Designing an antibody Fv against a bacterial universal stress protein

The target is a bacterial universal stress protein: MTVLLAYVPTPQGAAALETAIAEAKLRDERLVVLNGSRGDAYDDPRFAQPGQVTEVQGRLTDAGVSFDWRQEVGEDVVSAVLDAVDELTPSVLVIGLRKRSPTGKLFLGSRAQQLLLHAPCPVLAVKAS

The starting Fv, with its heavy and light chains each numbered sequentially: VH: QVQLQESGPGLVKPSETLSLTCTVSGGSMDIVRWSWVRQPPGKGLEWIGYIWTTGSPKYNPSLKSRLTISVDMSKSQFSLTLSSATAADTAVYYCARSEISIYGNTFHYWGQGTLVTVSS VL: DIVMTQSPLSLPVTPGEPASISCRSSQSDQNKQGNKKLAWYLQKPGQSPQLLIYLVSNRASGVPDRFSGSGSGTDFTLKISRVEAEDVGVYYCMQTVQLPRTFGQGTRLEIK

The predicted pose of the binder on its target:
């Protein structure tokens, strides 16, 4: 069985990474980490840069978790995650959840809504701070 | 209720491009897979490929080099092109929908099918 | 590619009697206990296929309870407890364990 993490290099993504590591260890399962961008935004801040990738892989190695790192460009991120759920049939999909919009209002972002509604597996949403 | 209808030329000459459109009505264009399946006369079903509502396609490797699937949300349509057609491409072509849901990526809604004949 | 092999390919049945259709997969999923992505479709004469069973054993909406699915690993079975005239057609199993999606070759059920 597999734990799947939809990773973004943000505070909520860092929290989700730590939770996914703990879940993989608790379940004695492999962790697959997926980071993606459609590639139609020049400078997508949710796409992990090489230094950020190195940091995440180092954290996974140091944690002693069996893992795969996957980085995708050119596909919609929600579709890429849902295709990975179909392929892997994970025990849980871990996602990071921002508590507030850029304007400070509490709301659920569109990607998180789509994953919660459409993923055919348990979803563990991790809030930052 | 979701309904799907295939349209396109019923006759295609060898080496030309087979082109079909599926028009979707009666339902939400939520994030689902829009699929093509074909059936040669008197034979079984073959999966061609799908495209997500978001525009991300997946193709049967046996057809991938000739195949394009696309979606146009503004027209509630998705399309199939298959270049360099041969007699082996003669089949009834179905469009179908599945959701990523408790149905295991199965084809829940089907069009009526359209026969495409590839003949010189 | 996963090859799905159905048997029998032709199945004449007396109305009211049971019928059983077998489907065998050429390879087993690595996660056998948790991954049973096998479906059954019926294609009635002159019609599009319709979903009967998903995830091995779950009936699709509107499918009568005389249809049941079972199986695990590589061996799957569709059963009809009492065949009715409207059950005539070709039955297909399909796997969605991996891409490409693949169907069995079909089982033609006929009333004799």
């Amino acid at each position: 069985m597999t734990v799947l993490l939809a990773y973004v290099p943000t505070p909520q993504g860092a929290a989700a990474l730590e939770t996914a590591i703990a879940e993989a260890k608790l379940r004695d399962e492999r962790l697959v980490v997926l980071n993606g961008s459609r590639g139609d935004a020049y400078d997508d801040p949710r796409f992990a840069q090489p230094g950020q990738v190195t940091e995440v892989q180092g954290r996974l190695t140091d944690a002693g978790v069996s893992f795969d790192w996957r980085q995708e460009v050119g596909e919609d991120v929600v579709s890429a995650v849902l295709d990975a759920v179909d392929e892997l049939t994970p025990s849980v999909l871990v996602i990071g959840l921002r508590k507030r919009s850029p304007t400070g209002k509490l709301f659920l972002g569109s990607r998180a809504q789509q994953l919660l509604l459409h993923a055919p597996c348990p979803v563990l949403a991790v809030k930052a701070s | 209720q979701v309904q799907l209808q295939e349209s396109g030329p019923g006759l295609v000459k060898p080496s030309e491009t087979l082109s079909l459109t599926c028009t979707v009505s009666g339902g939400s264009m939520d994030i689902v897979r829009w699929s093509w399946v074909r059936q040669p006369p008197g034979k079984g079903l073959e999966w061609i490929g799908y495209i997500w509502t978001t525009g991300s396609p997946k193709y049967n490797p046996s057809l991938k080099s000739r195949l394009t699937i696309s979606v146009d949300m503004s027209k509630s349509q998705f399309s199939l092109t298959l270049s360099s057609a041969t007699a082996a491409d003669t089949a009834v072509y179905y469009c179908a929908r599945s959701e990523i849901s408790i149905y295991g990526n199965t084809f829940h809604y089907w069009g009526q099918g359209t026969l495409v004949t590839v003949s010189s | 590619d996963i090859v799905m092999t159905q048997s029998p390919l032709s199945l004449p049945v007396t109305p009211g009697e049971p019928a059983s259709i077998s489907c065998r997969s050429s390879q087993s999923d690595q996660n056998k206990q948790g991954n049973k992505k096998l479906a059954w479709y019926l294609q009635k004469p002159g019609q599009s296929p319709q979903l009967l069973i998903y995830l091995v054993s779950n009936r699709a909406s509107g499918v009568p309870d005389r249809f049941s699915g079972s199986g695990s690993g590589t061996d799957f079975t569709l059963k009809i407890s009492r065949v009715e005239a409207e059950d005539v057609g070709v039955y297909y199993c399909m796997q969605t364990v991996q891409l490409p999606r693949t169907f069995g070759q079909g089982t033609r059920l006929e009333i004799k």

Every structure and effect on binding described here comes from computation, not from experiment.

Step 1. What is the expected effect of swapping heavy arginine 33 to serine and heavy lysine 58 to proline? Result: binding is expected to diminish. In the parent, the best design so far, heavy Arg33 in CDR-H1 forms salt bridges with target Asp83 and Asp86, while heavy Lys58 in CDR-H2 pairs with target Glu75. Neither replacement is charged, which probably matters against this acidic surface, although the variant cannot be placed reliably on the target. The parent stays.

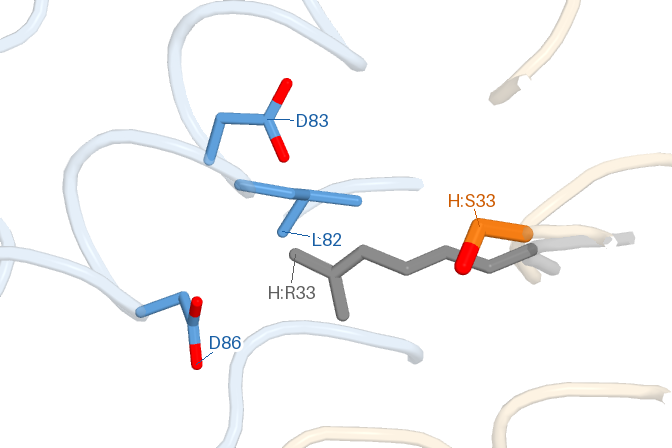
Heavy arginine 33 to serine, overlaid on the parent's pose near target Leu82, Asp83 and Asp86, with the old side chain gray, the new one orange and target residues blue. These views use one predicted model apiece and draw its polar contacts as dashes; the discussion ignores those that don't recur across predictions.

Step 2. Would heavy arginine 33 to lysine, with heavy serine 101 to asparagine, make a stronger or weaker binder? Result: much weaker, by prediction. Heavy Ser101 in CDR-H3 only grazes target Pro120, so suspicion falls on the lysine. It keeps the charge but lacks arginine's broad guanidinium group, which can engage two carboxylates at once. With no dependable structure, that remains an inference. Both swaps are dropped.

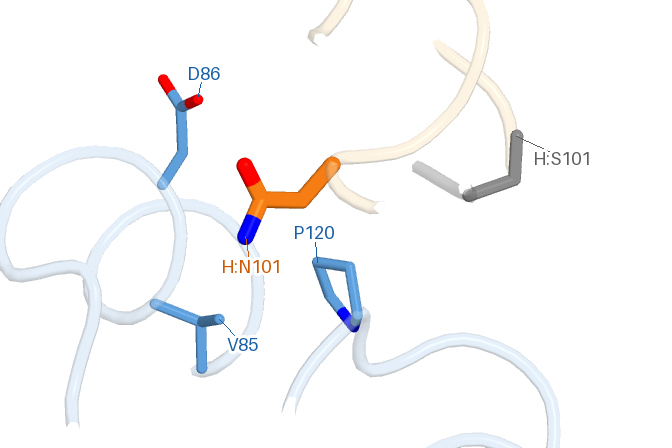
Heavy serine 101 to asparagine, overlaid on the parent's pose near target Val85, Asp86 and Pro120.

Step 3. Does binding stay the same with heavy arginine 33 to tyrosine and heavy threonine 54 to phenylalanine? Result: no, it is predicted to weaken sharply. Heavy Thr54 hydrogen-bonds to target Ser79, rests against target Asp76 and makes a backbone hydrogen bond to target Arg38. The new contacts are uncertain, but phenylalanine has no hydroxyl and tyrosine cannot form the salt bridges. The parent stands.

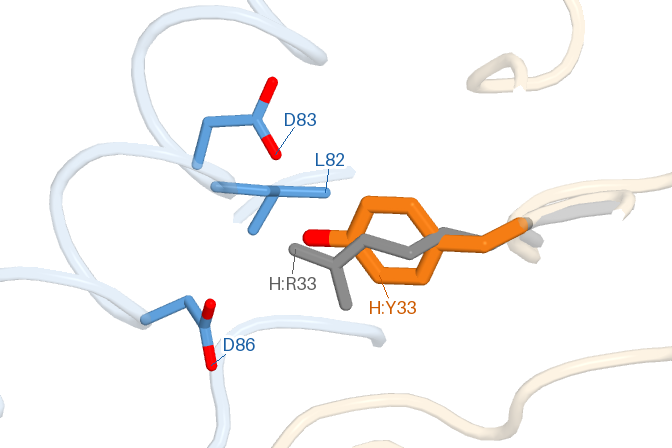
Heavy arginine 33 to tyrosine, overlaid on the parent's pose near target Leu82, Asp83 and Asp86.

Step 4. Which way does affinity move with heavy isoleucine 100 to leucine and light arginine 101 to lysine? Result: predicted affinity moves downward. Heavy Ile100 lies against target His118, and light Arg101 in CDR-L3 forms a salt bridge with target Asp86. Both swaps preserve chemical class, so shape or reach may matter, though the variant's position is unresolved. Neither is kept.

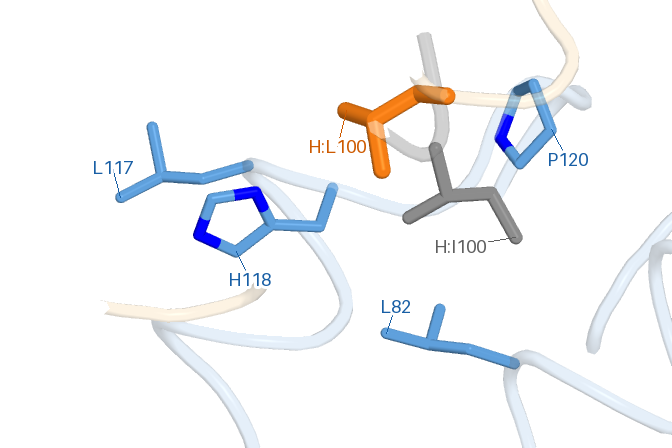
Heavy isoleucine 100 to leucine, overlaid on the parent's pose near target Leu82, Leu117, His118 and Pro120.

Step 5. Do heavy isoleucine 100 to valine and light asparagine 31 to glycine improve recognition of the target? Result: no, modelled recognition is about the same. The shorter valine loses the contact with target His118, and glycine in CDR-L1 gives up a faint touch on target Met1. Neither contact seems to contribute much here, and the parent is retained.

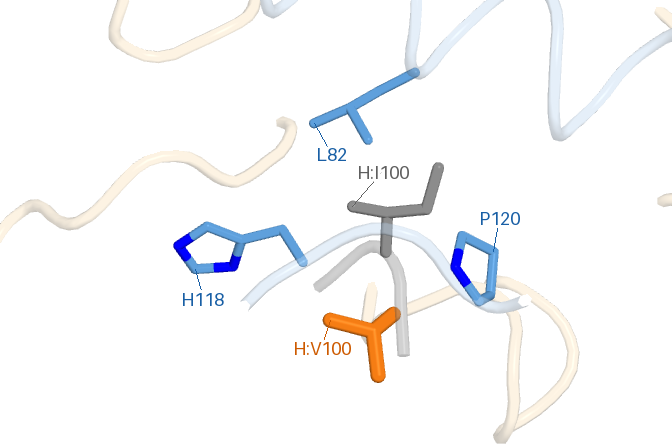
Heavy isoleucine 100 to valine, beside target Leu82, His118 and Pro120.

Step 6. What should we expect from heavy isoleucine 100 to valine with heavy serine 101 to proline? Result: binding is expected to diminish. The parent's residues meet target His118 and Pro120, while the variant has no trustworthy placement. Valine is tolerated in step 5, which points toward proline, perhaps because it constrains the CDR-H3 backbone. The pair is set aside.

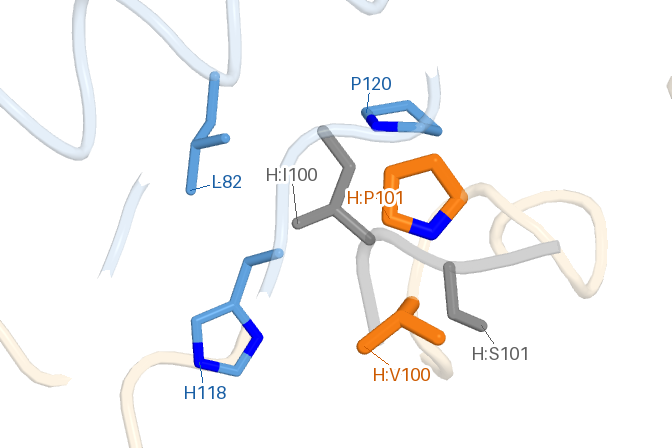
Heavy serine 101 to proline and isoleucine 100 to valine, beside target Leu82, His118 and Pro120.

Step 7. Is the binder stronger or weaker with heavy aspartate 30 to arginine and heavy arginine 33 to lysine? Result: predicted to be far weaker. Heavy Asp30 has no stable target contact, whereas heavy Arg33 bridges two target aspartates. The new arrangement is unclear, but lysine again accompanies a large loss, and a nearby arginine does not rescue it. The parent stays.

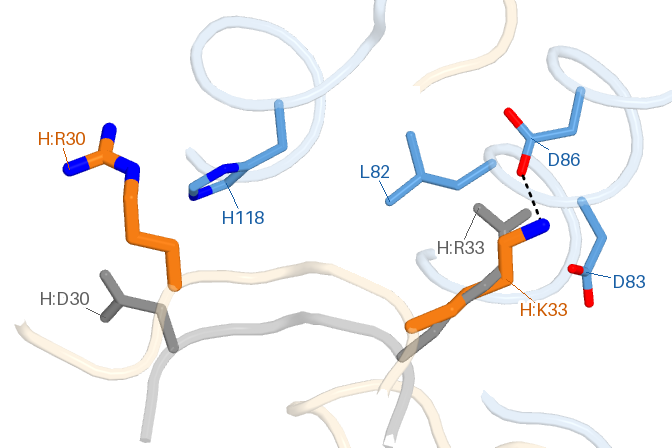
Heavy arginine 33 to lysine and aspartate 30 to arginine, with target Leu82, Asp83, Asp86 and His118.

Step 8. Is binding unchanged by heavy arginine 33 to lysine, heavy serine 56 to aspartate and light lysine 37 to serine? Result: no, computed binding weakens greatly. Heavy Ser56 hydrogen-bonds to the backbone of target Asp76, and light Lys37 holds target Asp86 by both side chain and backbone. Besides altering heavy Arg33, these swaps add negative charge and remove positive charge opposite an acidic patch. No reliable structure shows which matters most, and all three are discarded.

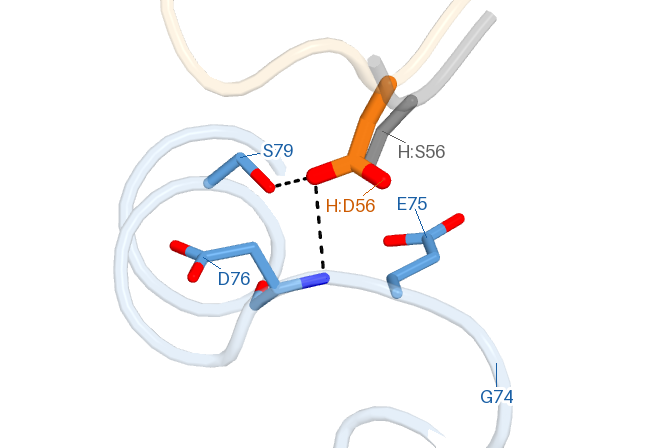
Heavy serine 56 to aspartate, beside target Gly74, Glu75, Asp76 and Ser79.

Step 9. Where does affinity go with heavy isoleucine 31 to leucine and light asparagine 31 to aspartate? Result: upward, in the prediction. Heavy Ile31 in CDR-H1 contacts target Gln114; leucine, branching farther from the backbone, keeps that contact and also reaches target His118. Light residue 31 trades a marginal contact with target Met1 for one with target Thr89. Broader packing against the helix is a plausible cause, though either swap could contribute. Both enter the new parent.

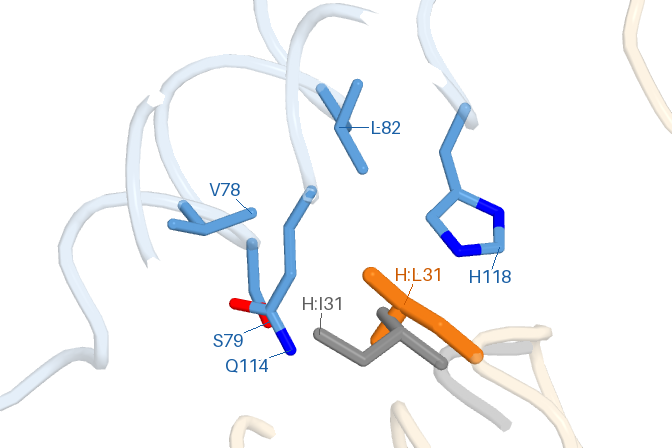
Heavy isoleucine 31 to leucine, with target Val78, Leu82, Gln114 and His118.

Step 10. Does recognition improve with heavy threonine 54 to proline, heavy serine 56 to isoleucine and heavy serine 101 to tryptophan? Result: no, it is predicted to worsen greatly. Heavy Thr54 and Ser56 hydrogen-bond around target Asp76 and Ser79, and heavy Ser101 now sits against target Pro120. Losing hydroxyls and adding bulk may spoil these close fits, although the variant's contacts cannot be assigned. None is carried forward.

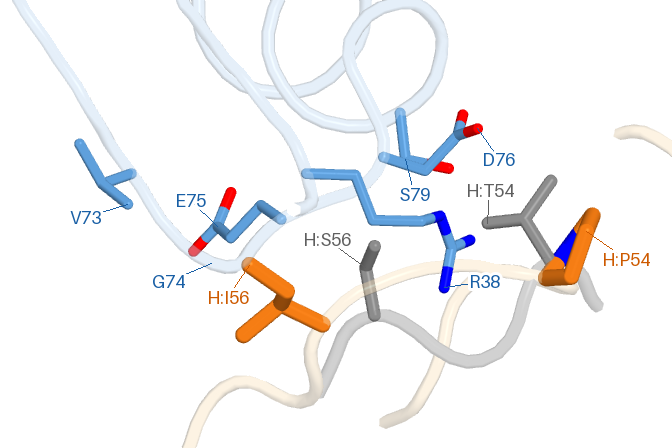
Heavy threonine 54 to proline and serine 56 to isoleucine, overlaid on the parent's pose near target Arg38, Glu75, Asp76 and Ser79.

Step 11. What effect is expected from heavy tryptophan 52 to tyrosine, heavy isoleucine 102 to leucine and light aspartate 31 to asparagine? Result: a large predicted loss of binding. Heavy Trp52 covers target Ser79, Leu82 and Asp83 and hydrogen-bonds to the last. Heavy Ile102 meets target Pro120, and light Asp31 brushes target Thr89. Tyrosine's smaller ring is a likely culprit, but three swaps and an uncertain placement leave that open. The parent remains.

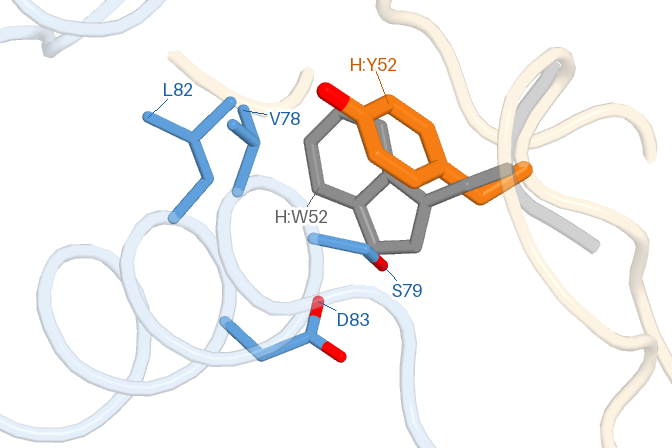
Heavy tryptophan 52 to tyrosine, beside target Val78, Ser79, Leu82 and Asp83.

Step 12. Would you call the binder stronger or weaker after heavy glycine 104 to phenylalanine, light lysine 32 to serine and light lysine 37 to arginine? Result: stronger, as modelled. Light Lys32 leans on target Met1, whereas the small serine hydrogen-bonds to target Thr89 and to the backbone of target Leu88 and Thr89. Light Arg37 preserves the salt bridge to target Asp86, and heavy residue 104 has no lasting contact before or after. Elsewhere, heavy Ser56 gains a hydrogen bond to target Ser79, and heavy Ile100 settles against target Leu82 and Asp86. The added hydrogen bonds may explain the gain, but no swap is tested alone. All three are carried forward.

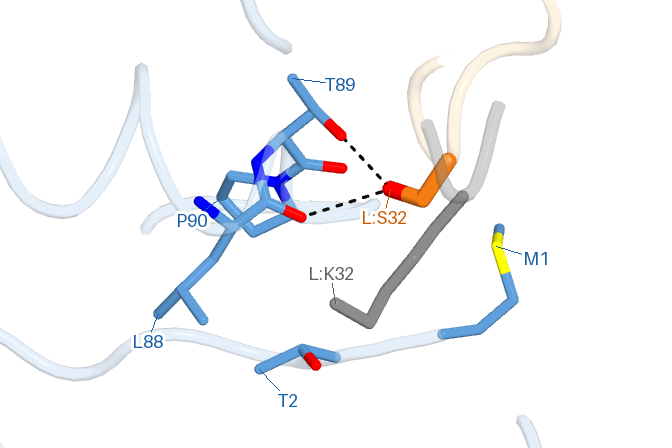
Light lysine 32 to serine, with target Met1, Leu88, Thr89 and Pro90.

Step 13. Does binding stay as it is with heavy arginine 33 to tyrosine and light arginine 37 to tyrosine? Result: no, predicted binding falls steeply. Both arginines pair with target Asp86, and the heavy one also pairs with target Asp83. The variant finds no convincing position, probably because neutral rings cannot replace those salt bridges. The arginines stay.

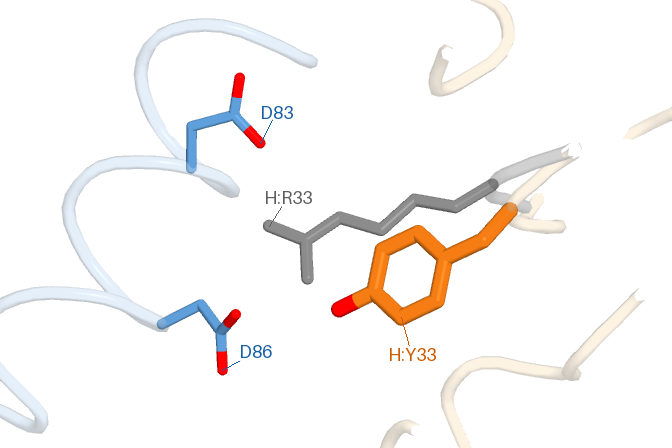
Heavy arginine 33 to tyrosine, overlaid on the parent's pose near target Asp83 and Asp86.

Step 14. In which direction do heavy proline 57 to threonine and heavy isoleucine 102 to lysine move affinity? Result: computed affinity moves upward. Heavy residue 57 only skims target Glu75 in either form, and heavy residue 102 has no consistent contact in this parent or the variant. The contacts do not explain the gain; a freer CDR-H2 backbone or long-range attraction to the acidic surface is only a guess. Both swaps join the parent.

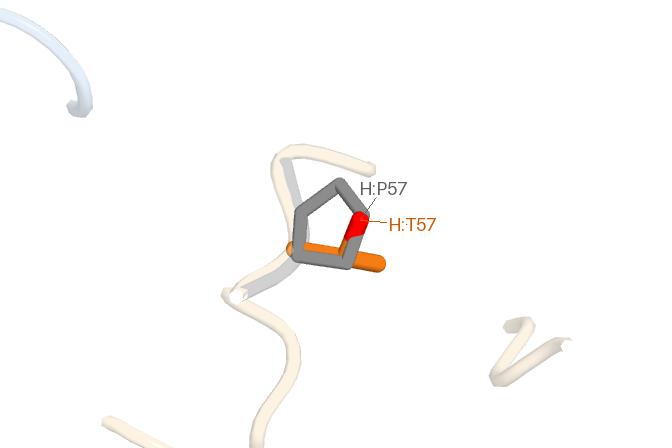
Heavy proline 57 to threonine, with no target residue close enough to draw.

Step 15. Is recognition improved by heavy leucine 31 to methionine, heavy tyrosine 50 to phenylalanine and heavy isoleucine 100 to tryptophan? Result: no, modelled recognition is far worse. Lacking a hydroxyl, heavy Phe50 loses the hydrogen bond to target Asp83. Heavy Met31 keeps target His118 but exchanges Leu82 and Gln114 for Val78. Heavy Trp100 keeps target Pro120 and gains packing and a hydrogen bond at His118, yet leaves Leu82 and Asp86. Two CDR-H2 contacts with target Ser79 also vanish. The looser hold on this helix apparently outweighs the additions, including a hydrogen bond from light Gln33 to the backbone of target Pro90. The parent stands.

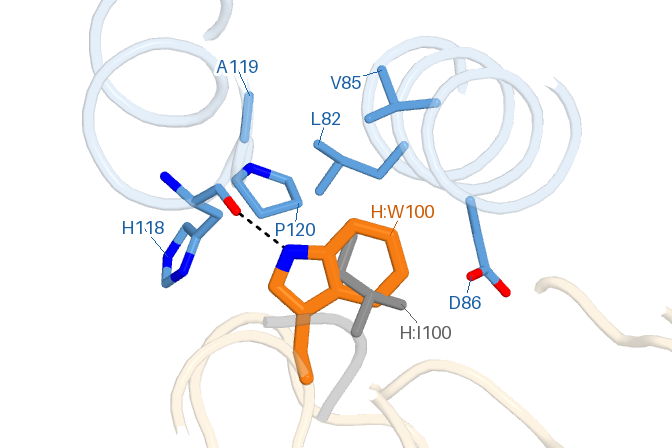
Heavy isoleucine 100 to tryptophan, with target Leu82, Asp86, His118 and Pro120.

Step 16. What do you expect from heavy serine 56 to aspartate, heavy isoleucine 100 to valine and light aspartate 31 to asparagine? Result: binding is expected to diminish greatly. Heavy Ser56 now hydrogen-bonds to target Glu75, Ser79 and the Asp76 backbone, where aspartate would probably be repelled. Heavy Ile100 now contacts target Leu82, Asp86 and Pro120, so valine may cost more than before, and light Asp31 rests on target Thr89. The variant's own contacts are undetermined, and it is dropped.

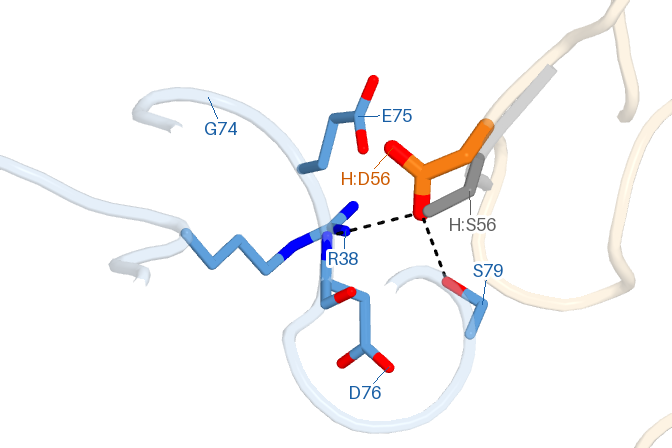
Heavy serine 56 to aspartate, with target Arg38, Glu75, Asp76 and Ser79.

Step 17. Do heavy leucine 31 to isoleucine and heavy tyrosine 50 to lysine give a stronger or weaker binder? Result: much weaker, by prediction. Heavy Lys50 forms a salt bridge with target Asp83, replacing tyrosine's hydrogen bond and packing. Heavy Ile31 touches target Val78 and Gln114 but misses Leu82 and His118. Light Gln33 again bonds to target Pro90, while heavy Ser56 loses its bond to target Glu75 and heavy Arg33 its packing against target Asp86. An extra salt bridge seems unable to offset a poorer fit. Neither swap is kept.

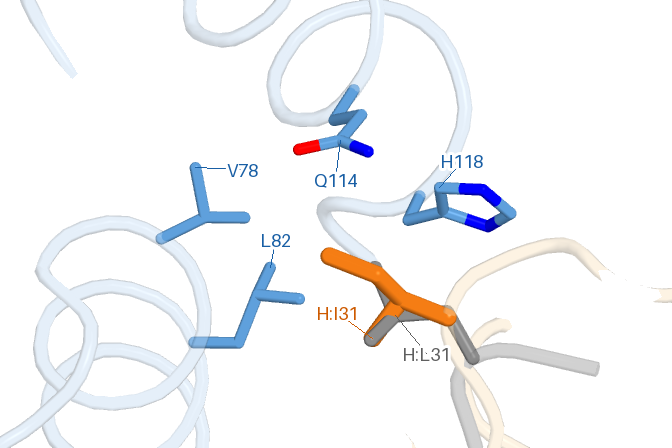
Heavy leucine 31 to isoleucine, with target Val78, Leu82, Gln114 and His118.

The best design is the parent from step 14, predicted to bind far better than the start, with a confidently modelled interface. It carries heavy Leu31, Thr57, Lys102 and Phe104, and light Asp31, Ser32 and Arg37.

Its sequence: VH: QVQLQESGPGLVKPSETLSLTCTVSGGSMDLVRWSWVRQPPGKGLEWIGYIWTTGSTKYNPSLKSRLTISVDMSKSQFSLTLSSATAADTAVYYCARSEISKYFNTFHYWGQGTLVTVSS VL: DIVMTQSPLSLPVTPGEPASISCRSSQSDQDSQGNKRLAWYLQKPGQSPQLLIYLVSNRASGVPDRFSGSGSGTDFTLKISRVEAEDVGVYYCMQTVQLPRTFGQGTRLEIK

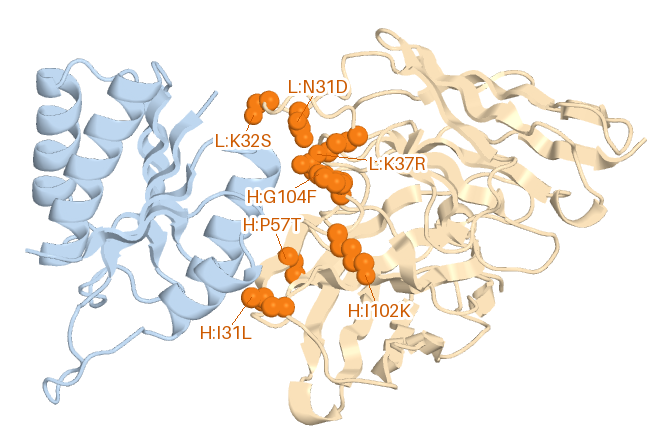
The final complex, with the target pale blue, the binder pale orange and side chains that differ from the start as orange spheres.

What, then, does this target want? The predictions favor arginines at heavy 33, light 37 and light 101 around target Asp86, supported by a hydrogen bond from heavy Asn105. Target Asp83 takes heavy Arg33 as well, along with two hydrogen-bonding aromatics, heavy Tyr50 and Trp52. Small hydroxyl side chains suit the flanks: heavy Thr54 and Ser56 by target Asp76 and Ser79, and light Ser32 by target Leu88 and Thr89. Aliphatic heavy Leu31 and Ile100 together cover target Leu82, His118 and Pro120.

The predictions disfavor replacing heavy Arg33, even with lysine, placing aspartate at heavy 56, putting nonpolar residues at heavy 54, or altering heavy Tyr50 or Trp52. Because every step combines swaps, each of these preferences is an inference.